Client: A tryptophan sits amid charged and polar residues on a helix of my target, a polyketide cyclase. What suits a site like that?

The target is: MLASEVITVTIRRPYAEVYEFLADPMNFTRWASNPGSQIEPLDGGDWLVDLPRGRSAIRFAPRNNFGVLDYQVFKPGEDGGSVTPVRLVANERGATLMLTWFRKAGVSDEQFRSELEWIASDLNRLKTLLEGG

My starting 93-residue minibinder is: GDDDADELLRARRRALRQALDFLGDEFRLMMYMFFRYYGGDDGGFYFDDDDDDDDDEERDEALATMTRTYRSQARPLQDALDELDDIEERRRQ

Predicted complex (target, then binder):
């Protein structure tokens, strides 16, 4: 049983606008990767991106009407990895994003806390970017 | 007037967001360099050498220090942004 935490951000933009931004893989590096990194398509619908743990493949959930924005990060050449659950819901005139992060096997408490703060910083950047400043 | 007050709130929000983004960028870069140092160039850092407990303690202490430093700087900015959100919500009623 892995420890888990849910990290949330509320974005004061219409749900559809937030969903369309997040559902486009080309937008990923604008908020969630190393500064200046690029995202490139791979064969089969996956993507290649430079992440803090190194050059990584990402698989995004297919477009849907349920606010599901799950992704998987894995080593290039492997077929998938652990899923990071991501959900977007309408919240009055805005949207709330919820991300569940699992403590991976072998990860210390300190590394887990660092990863959570890192994800929170990514979500803050997303909020700033979409809210216009 | 009310228009001037709204512009002041927007300018303050923009400044706080920029400062928070800068801190976040700095934290992510530090974490990236940290994991490259402890993980090696080939990305084998998932499984560190099991035989060196002292290095693991120094690694965890460094992670804790970097994370605490970031949190201590970012939390007041986030709190200020939350307060601005509360102010704007009350003004919309």
């Amino acid at each position: 049983m892995l420890a888990s935490e849910v990290i949330t951000v509320t974005i004061r933009r219409p749900y559809a606008e937030v969903y369309e931004f997040l559902a486009d893989p080309m937008n990923f590096t604008r908020w969630a990767s190393n500064p200046g990194s690029q995202i490139e398509p791979l064969d089969g619908g996956d993507w290649l991106v430079d992440l803090p743990r190194g050059r990584s493949a990402i698989r995004f959930a297919p477009r849907n009407n349920f606010g599901v924005l799950d992704y998987q990060v894995f080593k290039p050449g492997e077929d998938g990895g652990s899923v990071t659950p991501v959900r977007l819901v309408a919240n009055e005139r805005g949207a709330t994003l919820m991300l569940t992060w699992f403590r991976k096997a072998g990860v210390s408490d300190e590394q887990f806390r660092s990863e959570l703060e890192w994800i929170a910083s990514d979500l803050n950047r997303l909020k700033t970017l979409l809210e216009g400043g | 007037g009310d228009d001037d007050a709204d512009e002041l709130l927007r300018a303050r929000r923009r400044a706080l967001r920029q400062a928070l983004d800068f801190l976040g960028d700095e934290f992510r870069l530090m974490m990236y360099m940290f994991f490259r140092y402890y993980g090696g160039d080939d990305g084998g850092f998932y499984f560190d050498d099991d035989d060196d407990d002292d290095d693991d303690e120094e690694r965890d202490e460094a992670l804790a220090t970097m994370t605490r430093t970031y949190r201590s700087q970012a939390r007041p900015l986030q709190d200020a942004l939350d307060e601005l959100d509360d102010i704007e919500e009350r003004r919309r009623q």

Consultant: That is target W118, initially touched by binder F27, R28, M31 and F35. Every structure and outcome here is a computed prediction, with no laboratory measurement behind it. All mutations are in the binder, and each variant is built on and compared with the incumbent, the best design so far.

Client: What does R13Q+L20P+F35R do?

Consultant: In the first helix, R13 lies near target R12, L20 touches target N124, and F35 meets target Q111 and W118. The variant scores far below the start, with no reliable placement. Proline may disrupt the helix, but its effect isn't isolated.

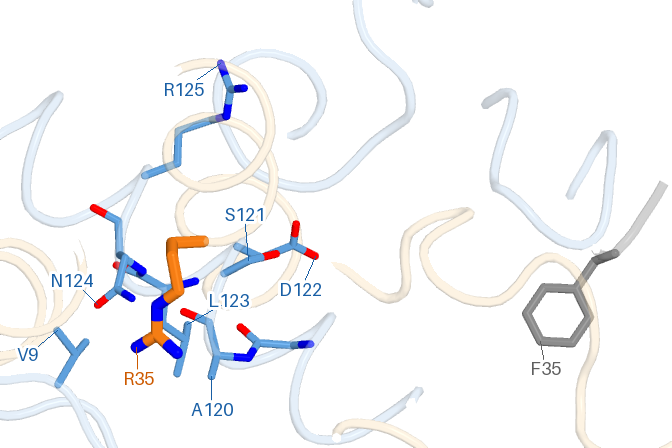
F35R overlaid on the earlier pose near target I119 and D122, with the old side chain gray, the new orange and target residues blue. Here and below, any dashes link polar atoms that lie close in one sampled model; a bond that most other predictions lack is treated as absent in the text.

Client: And D41P+F45P, in the loop?

Consultant: D41 has no lasting partner, while F45 rests against target R53. Computed binding goes up, making this the incumbent. P41 grazes target R53, and P45 nestles against target E115, W118 and I119. The prolines may stiffen the loop in a shape that fits there.

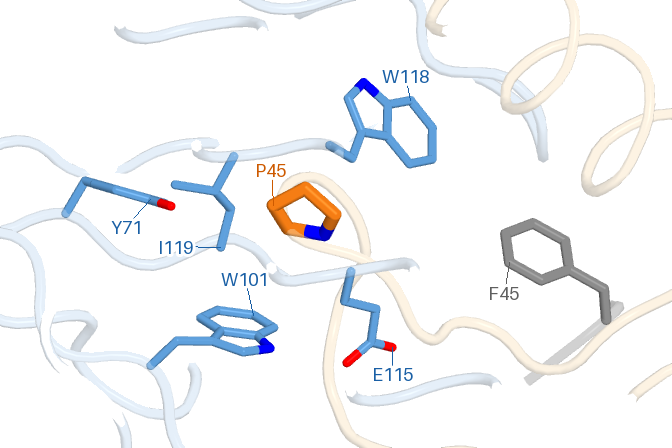
F45P near target E115, W118 and I119, with the old binder overlaid on the new pose.

Client: What about D21E+M31L+T67N?

Consultant: D21 hydrogen-bonds to target T128, M31 touches target W118, and T67, in the second helix, meets target S114 and E117. This scores below the incumbent. E21 loses that hydrogen bond, L31 adds target S114, and N67 lets go of target E117. Binder F27 and F35 also leave the tryptophan, so poorer packing may contribute.

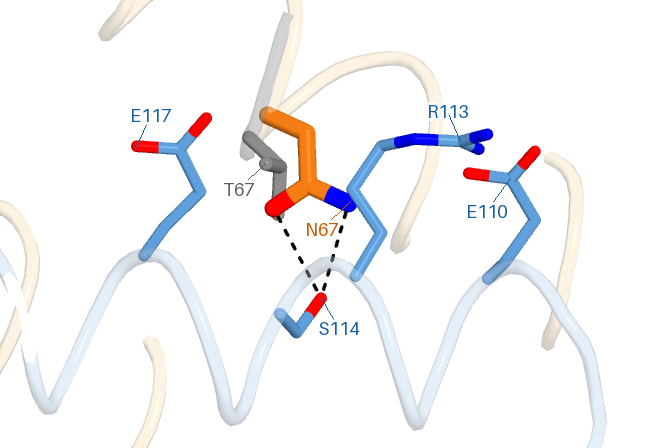
T67N beside target S114 and E117.

Client: Suppose the pairing is G43D+T67N?

Consultant: Loop residue G43 skims target Q111, and T67 hydrogen-bonds to target S114. Computed binding goes down sharply. The binder shifts and D43 finds no stable partner, although N67 adds a hydrogen bond to the target's E110 backbone. This version of the loop may need glycine's flexibility.

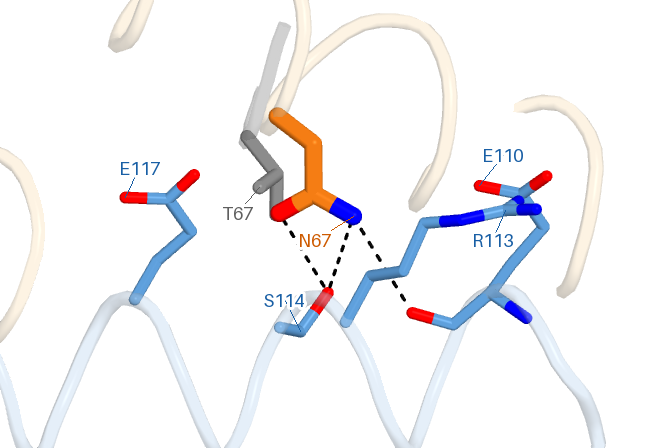
T67N with target E110, S114 and E117.

Client: How does R28K fare alone?

Consultant: From the first helix, R28 lies against target W118, hydrogen-bonds to target S121 and forms a salt bridge with target D122. The variant scores below the incumbent. Lysine keeps the bridge, but the pose moves and the serine bonds disappear, which plausibly explains the drop.

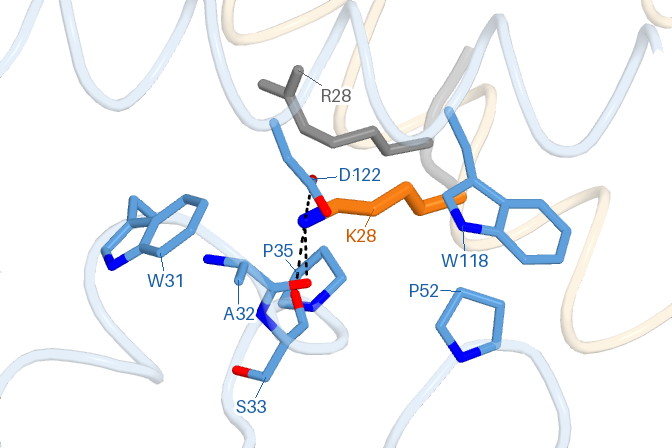
R28K among target P35, W118 and D122.

Client: And within R28K+M31L+D49T?

Consultant: R28 and M31 both touch target W118, while loop residue D49 brushes target K104. Computed binding goes up, and all three mutations carry forward. Here K28 does hydrogen-bond to target S121, L31 spans target S114 and W118, and T49 has no regular partner. Lysine's value apparently depends on its surroundings, though no single mutation can take the credit.

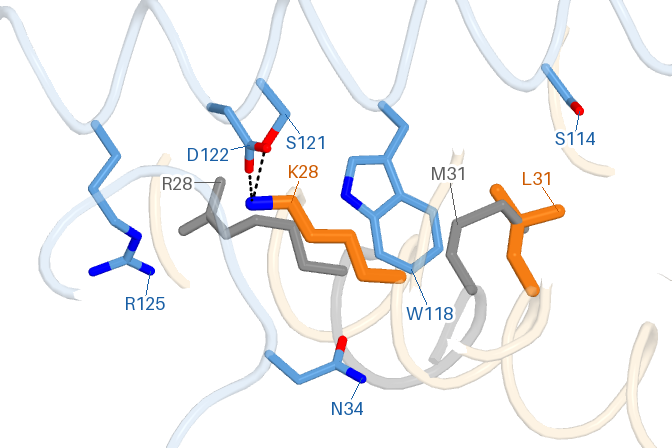
R28K+M31L facing target S114, W118, S121 and D122.

Client: What happens with F27N?

Consultant: F27, in the first helix, leans on target E117. The variant scores far below the incumbent and cannot be placed with confidence. Small, polar asparagine probably cannot replace the ring's broad packing against the glutamate's carbon chain.

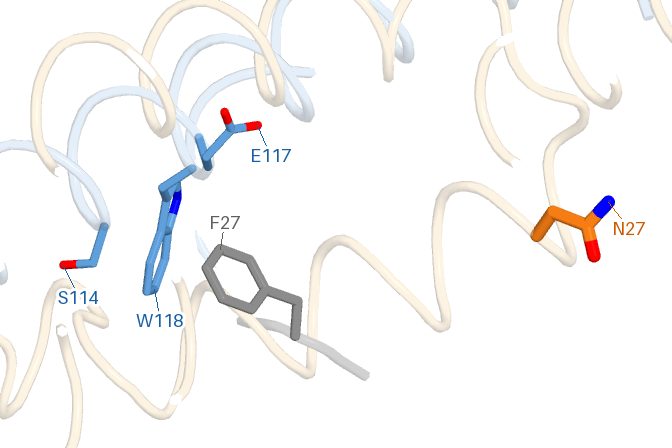
F27N overlaid on the earlier pose beside target S114, E117 and W118.

Client: What about D85E?

Consultant: D85, in the second helix, forms salt bridges with target R12 and K127. This scores above the incumbent and replaces it. E85 keeps those bridges, and binder E89 gains one to target R12. The extra reach may let the acids fit this basic patch more comfortably.

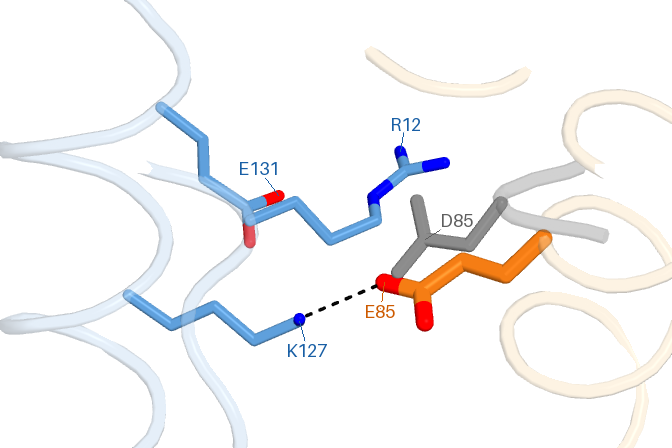
D85E near target R12, K127 and E131.

Client: How about R17K+L20V+D21L?

Consultant: Along the first helix, R17 pairs with target E131, L20 grazes target N124, and D21 lightly meets target N124, R125 and T128. Computed binding goes down. K17 trades its salt bridge for contact with target T128, V20 disengages, and L21 rests on target R125 and T128. Binder K28 also loses its bond to target S121, a possible cause alongside valine's poor fit in helices.

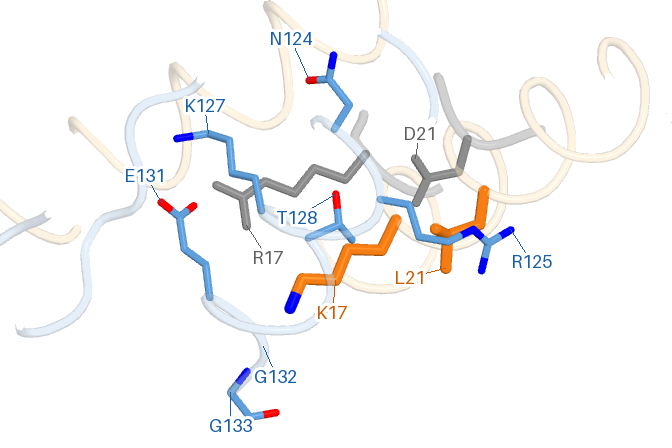
R17K+D21L near target R125, T128 and E131.

Client: And R17S by itself?

Consultant: R17 bridges to target E131 but also sits near the positive target residues R12 and K127. Computed binding is essentially unchanged, so the incumbent stays. S17 only brushes target T128. Lost attraction and relieved repulsion may roughly cancel.

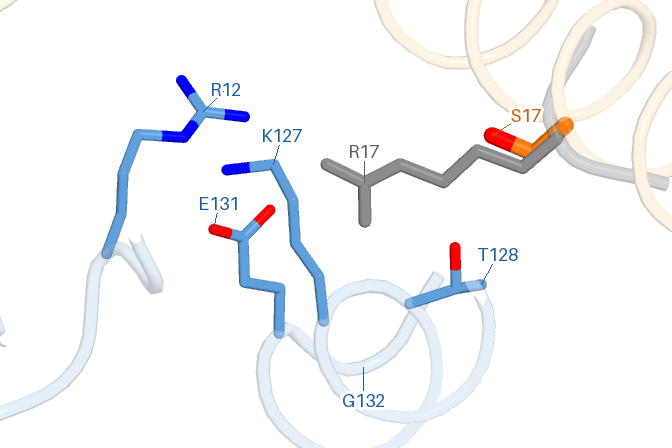
R17S with target R12, K127, T128 and E131.

Client: What comes of R13Y+Y46W+R92N?

Consultant: R13 and R92 lie near like charges, target R12 and R93 respectively. Loop residue Y46 touches target A32 and I119 and hydrogen-bonds to target D122. The variant scores far below the incumbent, without a dependable pose. Tryptophan may be too bulky for the tyrosine's niche, but the other mutations could also be responsible.

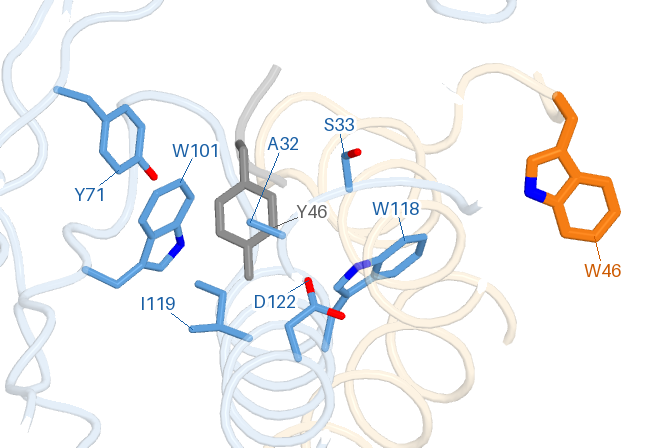
Y46W overlaid on the earlier pose among target A32, I119 and D122.

Client: And E88N?

Consultant: E88, late in the second helix, makes a salt bridge with target R12. Computed binding goes down steeply, and no trustworthy arrangement emerges. Since this is the only mutation, the negative charge probably matters, though asparagine may also weaken the helix.

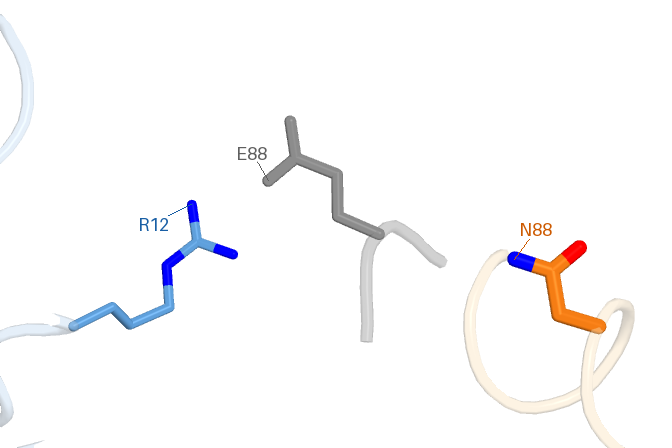
E88N overlaid on the earlier pose beside target R12.

Client: What does D21L+Y32R give?

Consultant: D21 skims target N124, R125 and T128, while Y32, further along that helix, touches target P52. The pair scores above the incumbent and is kept. L21 lies against target R125 and T128, and R32 hydrogen-bonds to target N34 while resting on target W118. Arginine may suit this spot by serving both polar and aromatic neighbors. D21L also appears in a losing variant, and neither mutation is seen alone.

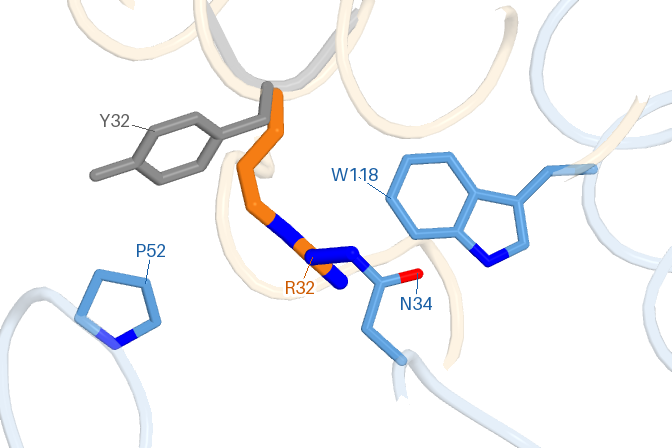
Y32R among target N34, P52 and W118.

Client: How does G43D+T67N do on this incumbent?

Consultant: G43 now grazes target L51 and P52, and T67 touches target E117. The variant scores about level and isn't kept. D43 meets target L51, while N67 hydrogen-bonds to target E110 and S114. The same pair is very costly on the earlier design, so the loop's changed position may now accommodate aspartate.

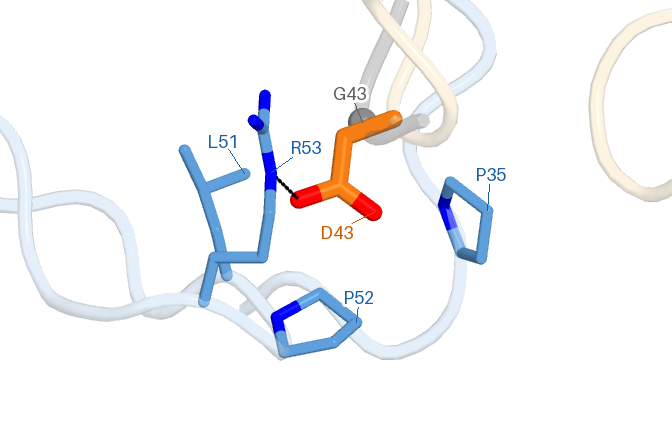
G43D near target L51, P52 and R53.

Client: And G43D+D51E?

Consultant: G43 has those same light contacts, and loop residue D51 has no consistent partner. Computed binding holds steady, leaving the incumbent in place. D43 hydrogen-bonds to target N34 and the target's R53 backbone, and E51 just reaches target A105. Binder P45 loses its backbone bond to target K104, perhaps offsetting the gains.

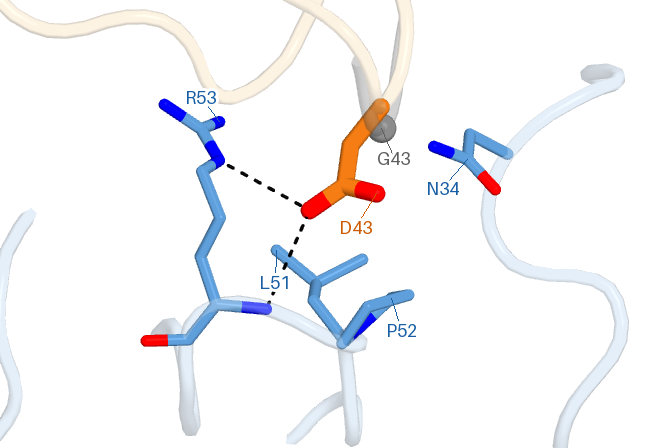
G43D beside target N34, P52 and R53.

Client: What about Y46L+D51E?

Consultant: Y46 meets target A32, I119 and D122, while D51 remains unpartnered. This roughly ties with the incumbent, which stays. L46 fits against target W31, Y71 and I119, and E51 bridges to target K75, but binder F47 leaves target S56 and V73. The loop seems to exchange one workable fit for another.

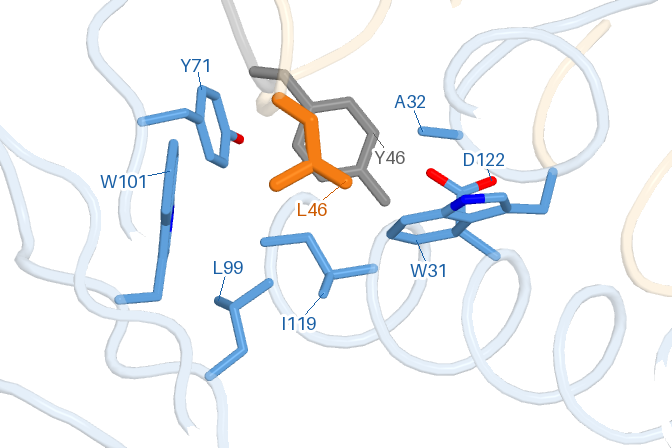
Y46L among target W31, Y71, I119 and D122.

Client: Which design is best overall?

Consultant: The one carrying D21L+R28K+M31L+Y32R+D41P+F45P+D49T+D85E. It scores far above the start, with a confidently predicted interface.

Its sequence is: GDDDADELLRARRRALRQALLFLGDEFKLMLRMFFRYYGGPDGGPYFDTDDDDDDDEERDEALATMTRTYRSQARPLQDALDELEDIEERRRQ

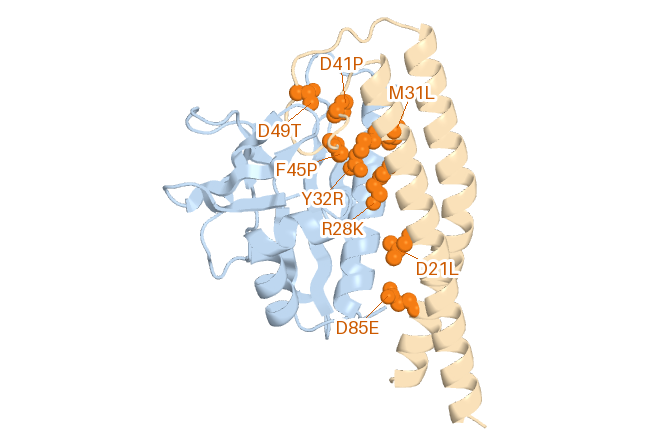
The final complex, with the target pale blue, the binder pale orange and side chains that differ from the start as orange spheres.

Client: So what does this target want from a binder?

Consultant: The predictions favor surrounding target W118 with nonpolar side chains, binder L31 and P45, and long basic ones, binder K28 and R32, which also reach polar neighbors. They favor a ring at binder position 27 against target E117, and glutamates at binder positions 85 and 88 facing target R12. In the loop, binder F47 covers a hydrophobic patch including target F28, V49 and I58, while binder position 46 appears to accept tyrosine or leucine.

They argue most directly against asparagine at binder positions 27 and 88. Proline within the first helix and tryptophan at binder position 46 are suspect, though seen only in combinations. Extra hydrogen bonds don't guarantee better computed binding, so judge each mutation within the design that carries it.